Q: The target is a DUF982 domain-containing protein: MNDVAFSEPIILHLPGIGCRKVATSFEAIECLQNKWPQWARGRSWRSAQSACRDALDGWRGAKAARRSFVKAADRAGLLPGRPRAGAPTWHGQASIDANQVAAGAQ

The starting design is a 66-residue minibinder: SDLSPAALARAKKEITKIFIRILTELRKWLTAIEASGGTDREGIEMHAENMVLFNATFAEYVRLNA

Co-folded model of the target and the binder:
């Protein structure tokens, strides 16, 4: 129980950044904290953080952490080929800087 | 390098403990910001400061794996 590497990496499509390969729970937590769209930081995002945190601490297996992270990414529409729930986004609206850490104002 | 596998595992565990404390602080300040409807400027500042600590701790963990 050391790096908590995923059995297979996950490819994310992050708006404004492009594709990102995530191969460990540590990288997953960094993406959740630094690269996740603000509007998608709800319950599945919290659950993914907890699962990946528990995997780093040795409480949970890498498989369960990966599954939770994939679920959060799917709900946020970050998986290639199938944008999903939470993509009602008005991509043409101004920047998301107004929604920084604060929850969505709307 | 000279670190035994056991010493390396302990160092990673120590850094992981610090990481978990920073995540707890980030959640605390996020909760305060949400409770204010996004207007708690102190909470925003404290969250940003803990993100700096998060990123520094992440960099150190990466170094331990090099």

How does it sit on the target?

A: Two helices make the contacts. On the first, binder Thr16, Phe19, Ile20 and Leu23 cover target Phe26, Ile29, Arg53, Leu56 and Asp57, while binder Leu30 and Glu34 reach target Trp45 and Arg46. The second lies along target Phe26, Glu30, Gln33 and Asn34. All structures and binding effects here are computed from modelled interfaces, not measured.

Q: What does leucine in place of binder Thr16 do to binding?

A: It is predicted to impair binding. Thr16, on the first helix, rests against target Leu56, but with leucine the binder has no reliable placement. A larger side chain may fit poorly here.

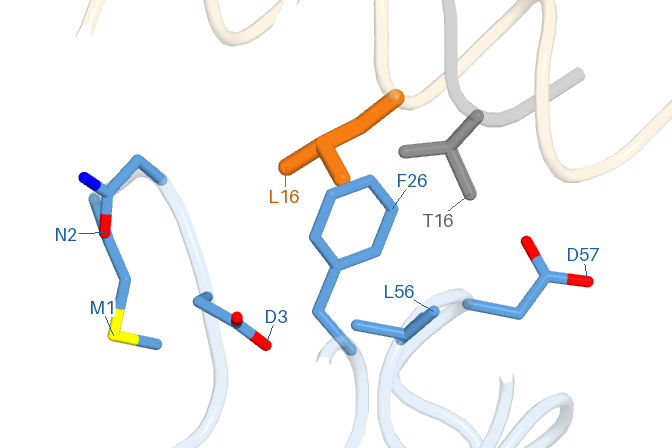
Leucine in place of binder Thr16 near target Phe26 and Leu56, with the old side chain gray, the new one orange and target residues blue. Each close-up shows one of several predicted models, with close polar atoms joined by dashes; only those that persist from model to model count as bonds in the text.

Q: With tyrosine in place of Phe19 and phenylalanine in place of Leu26, Ile44 and Tyr61, does the binder bind more or less avidly?

A: Far less avidly, by prediction. In the reference, meaning the best design so far, Phe19 nestles among target Phe26, Ile29 and Leu56, and Tyr61 hydrogen-bonds to target Asp3. Leu26 and Ile44 make little contact. Phenylalanine lacks Tyr61's hydroxyl, but this candidate has no clear binding mode, and no single swap can be blamed.

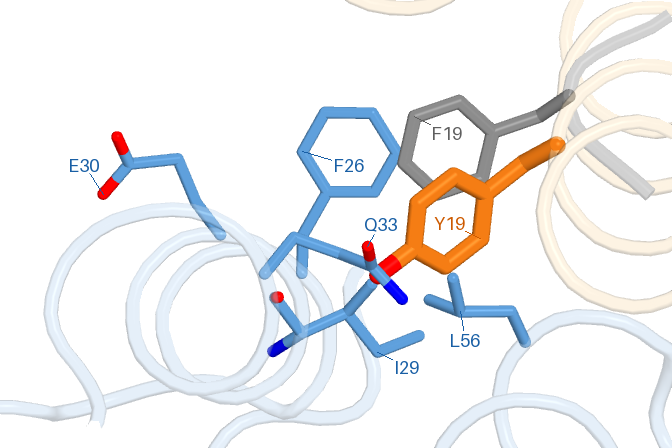
Tyrosine in place of binder Phe19, overlaid on the earlier pose near target Phe26, Ile29 and Leu56.

Q: Is it true that valine in place of Leu23 would leave binding unaffected?

A: No, predicted binding rises, and this candidate becomes the reference. Leucine touches target Ile29 and Arg53. Valine keeps the Arg53 contact, and binder Leu26 now settles against target Gln33. The shorter side chain may let the first helix sit closer.

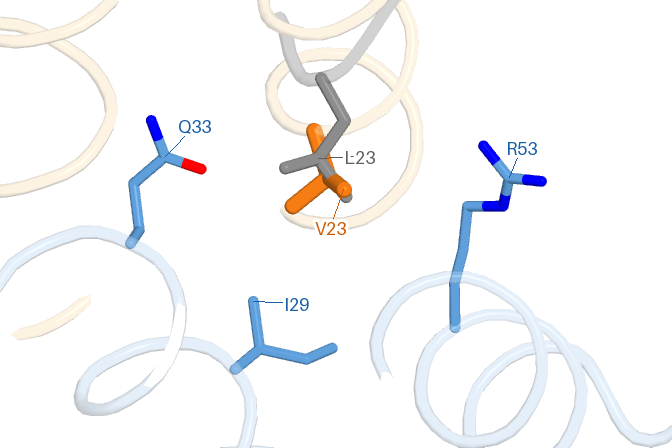
Valine in place of binder Leu23, with target Ile29, Gln33 and Arg53.

Q: Would tyrosine in place of Thr16, glutamine in place of Thr24 and lysine in place of both Ile20 and Phe58 tighten or loosen the grip?

A: Loosen it greatly, with no dependable complex predicted. In the reference, Thr16 touches target Phe26, Thr24 grazes target Arg53, Ile20 meets target Leu56 and Asp57, and Phe58 covers target Phe26, Glu27 and Glu30. Charging two hydrophobic positions may be costly even near acidic residues, though the swaps cannot be judged separately.

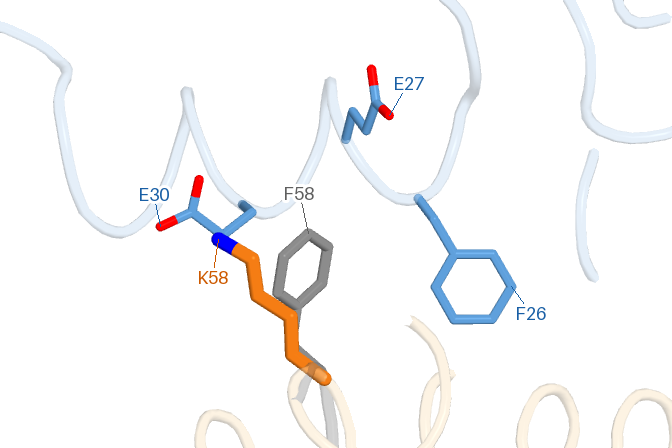
Lysine in place of binder Phe58, overlaid on the earlier pose near target Phe26, Glu27 and Glu30.

Q: Explain what aspartate in place of Arg27 does to binding.

A: It greatly enhances predicted binding and is carried forward. The arginine, on the first helix, only brushes target Arg46, Gln49 and Ser50, whereas aspartate forms a salt bridge with Arg46. Binder Val23 and Leu30 gain contacts with target Gln49 and Arg46 respectively, and Thr16 hydrogen-bonds to the backbone of target Met1. A negative charge probably suits this arginine-rich patch much better than another positive one.

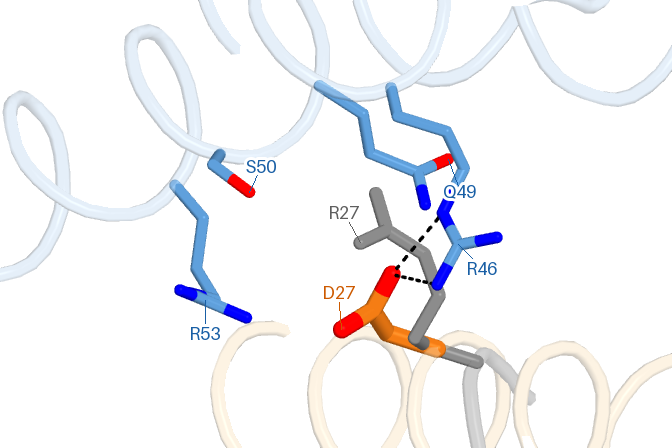
Aspartate in place of binder Arg27, with target Arg46, Gln49, Ser50 and Arg53.

Q: With tyrosine in place of Phe58, is binding more or less avid?

A: Apparently neither; the prediction is about the same, so the reference stays. Either ring, on the second helix, lies against target Phe26, Glu27 and Glu30. The added hydroxyl finds no partner, and Thr16 loses its bond to target Met1.

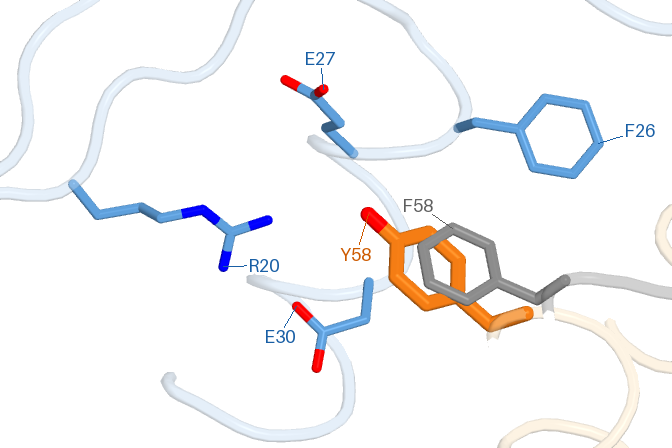
Tyrosine in place of binder Phe58, with target Arg20, Phe26, Glu27 and Glu30.

Q: Would valine in place of Ile20 leave binding unaffected?

A: Yes, predicted binding is essentially unaffected, and isoleucine stays. Though one carbon smaller, valine still reaches target Arg53, Leu56 and Asp57. Binder Thr16 trades its bond to target Met1 for contact with Leu56, and binder Leu26 slips off target Gln33.

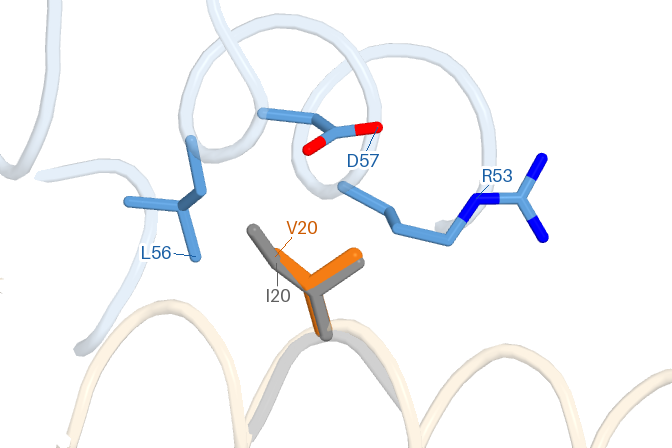
Valine in place of binder Ile20, with target Arg53, Leu56 and Asp57.

Q: Would tryptophan in place of Ile20 tighten or loosen the grip?

A: The modelled grip loosens sharply. Tryptophan keeps target Arg53 and Asp57 but loses Leu56, and binder Thr16 shifts its contacts as it does with valine. Since valine is tolerated, the likely trouble is a ring too bulky to fit against Leu56.

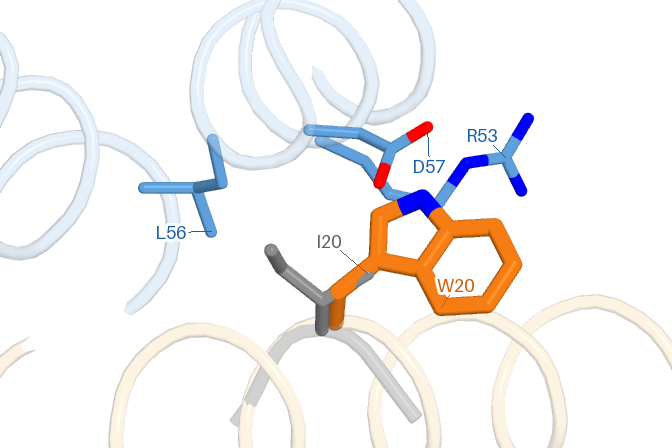
Tryptophan in place of binder Ile20, with target Arg53, Leu56 and Asp57.

Q: What does phenylalanine in place of His47 do?

A: It severely impairs predicted binding, leaving the binder's position uncertain. His47, on the second helix, has no lasting contact with the target, so the contacts do not explain this.

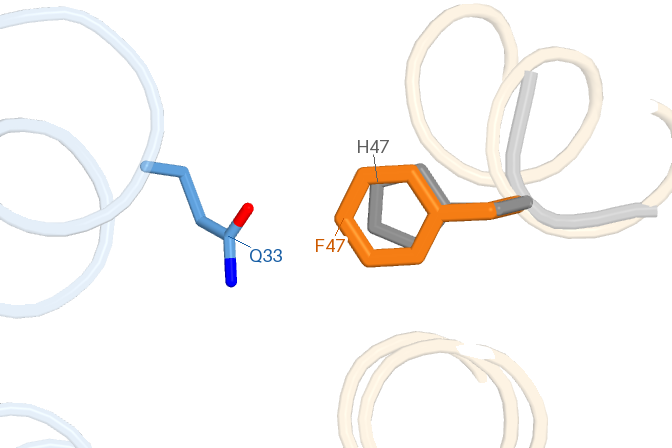
Phenylalanine in place of binder His47, overlaid on the earlier pose with target Gln33.

Q: With glutamine in place of Ala9 and Leu26, isoleucine in place of Glu34 and aspartate in place of Asn55, is binding more or less avid?

A: Much less avid, by prediction. Position 34 loses its salt bridge with target Arg46, and position 26 now only skims target Gln33. Gln9 grazes target Met1, while Asp55 keeps the hydrogen bond to target Asn34. Bonds to target Met1 and Asp3 also disappear. The lost bridge and packing are plausible causes, but neither is isolated.

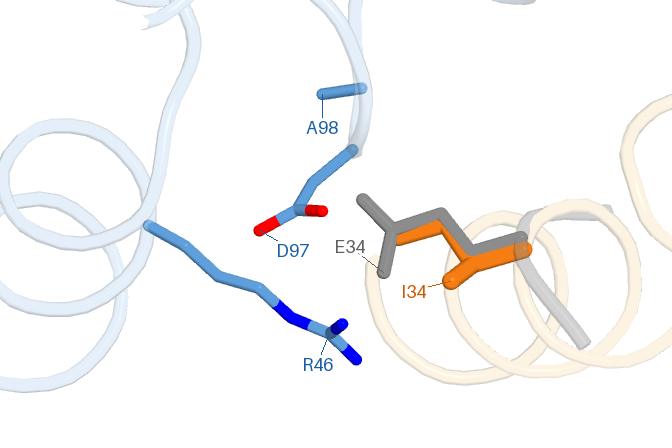
Isoleucine in place of binder Glu34 near target Arg46, with the old binder overlaid on the new pose.

Q: Is it true that histidine in place of Asn55 would leave binding unaffected?

A: No, predicted binding drops steeply. Asn55, on the second helix, hydrogen-bonds to target Asn34, and with histidine no convincing complex emerges. The ring may be too large for that close polar pairing.

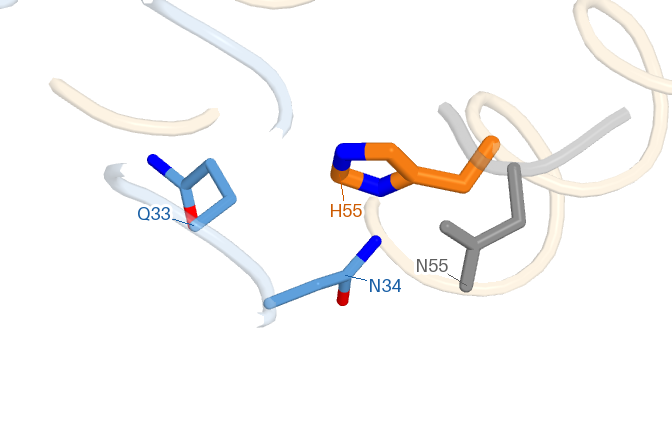
Histidine in place of binder Asn55, overlaid on the earlier pose near target Gln33 and Asn34.

Q: Would methionine in place of Lys12, threonine in place of Ile15 and tyrosine in place of both Phe19 and Phe58 tighten or loosen the grip?

A: They are predicted to tighten it, and all four enter the reference. Tyr19 keeps the phenylalanine's packing and adds hydrogen bonds to the target backbone at Phe26 and Glu30. Tyr58 gives up target Glu27 but bonds to Arg20. Positions 12 and 15 still make little or no contact, and the bonds to target Met1 and Asp3 go. The hydroxyls may help, but context matters: Tyr58 alone changes little, and Tyr19 also appears in a much poorer candidate.

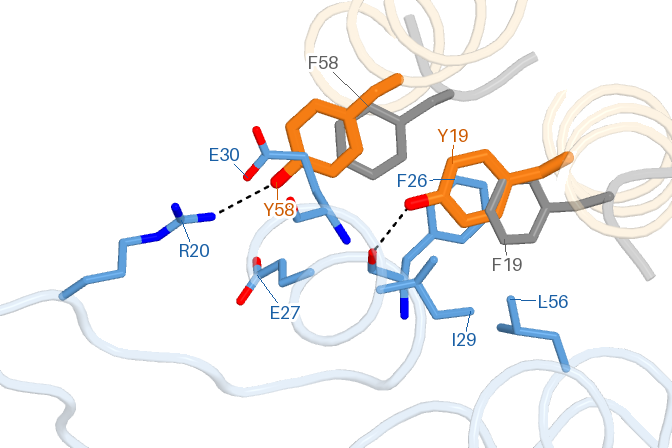
Tyrosine in place of binder Phe19 and Phe58, with target Arg20, Phe26, Glu30 and Leu56.

Q: Explain the effect of tryptophan in place of Asp27, histidine in place of Met51, serine in place of Phe54 and lysine in place of Tyr58.

A: Together they badly impair predicted binding, and no trustworthy arrangement remains. They remove Asp27's bridge to target Arg46, the ring that bonds to target Arg20, and the hydrophobic side chains covering target Ile29, Glu30 and Gln33. Any of these losses could matter.

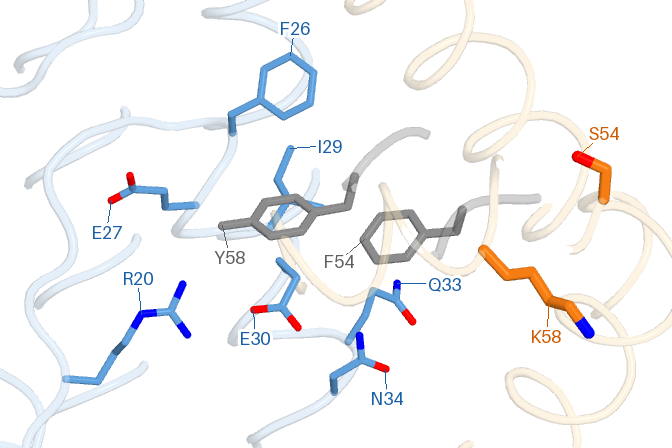
Serine in place of binder Phe54 and lysine in place of Tyr58, overlaid on the earlier pose near target Phe26, Ile29, Glu30 and Gln33.

Q: With valine in place of Ile20 in the current reference, is binding more or less avid?

A: Apparently neither; computed binding looks unchanged, and isoleucine stays. Both branched side chains touch target Arg53, Leu56 and Asp57.

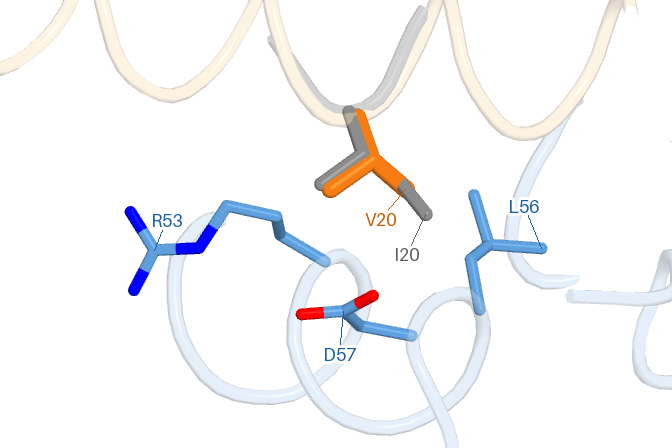
Valine in place of binder Ile20, beside target Arg53, Leu56 and Asp57.

Q: Would alanine in place of Val23 leave binding unaffected?

A: Yes, essentially, by prediction, so valine stays. Alanine keeps target Arg53 but loses Ile29 and Gln49, and binder Ile20 loses target Arg53. Those contacts seem dispensable here.

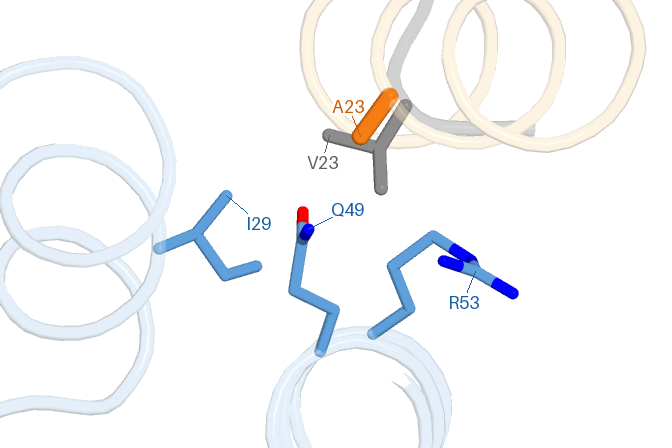
Alanine in place of binder Val23, with target Ile29, Gln49 and Arg53.

Q: Would glutamine in place of Arg41 tighten or loosen the grip?

A: Neither is expected, and the reference stands. This second-helix position makes no consistent target contact with either side chain.

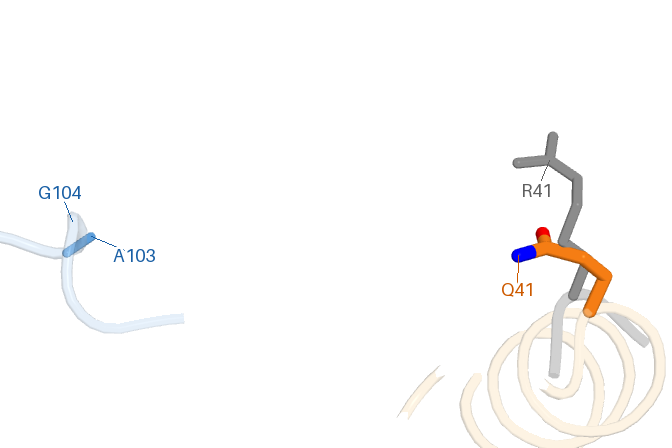
Glutamine in place of binder Arg41, with target Ala103 and Gly104.

Q: Which design comes out best overall?

A: The current reference, predicted to bind far better than the start: SDLSPAALARAMKETTKIYIRIVTELDKWLTAIEASGGTDREGIEMHAENMVLFNATYAEYVRLNA

It carries Met12, Thr15, Tyr19, Val23, Asp27 and Tyr58.

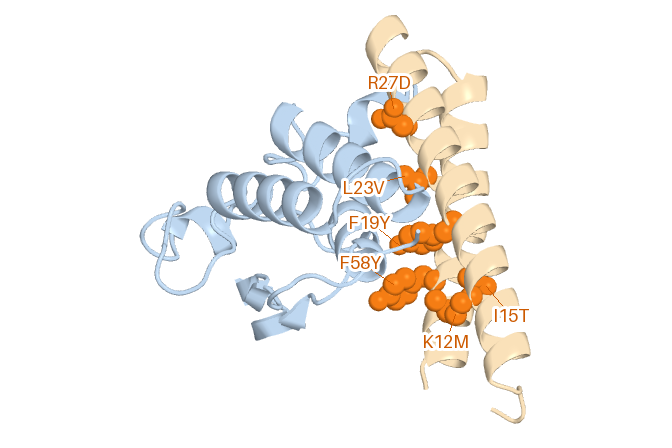
The final complex, with the target pale blue, the binder pale orange and side chains that differ from the start as orange spheres.

Q: What does this target want from a binder?

A: The predictions favor acidic side chains facing target Arg46, most clearly at binder position 27 and probably at 34. They favor aromatic rings at 19, 58 and 61 around target Phe26, all hydrogen-bonding tyrosines in the best design, with hydrophobic Leu26, Met51 and Phe54 around target Gln33 and Leu30 against target Trp45. Elsewhere they prefer compact residues: threonine at 16, isoleucine or valine at 20, valine or alanine at 23, and asparagine at 55 opposite target Asn34. They argue against arginine at 27, leucine at 16, tryptophan at 20, phenylalanine at 47 and histidine at 55, and, less certainly, against lysine at the hydrophobic contacts.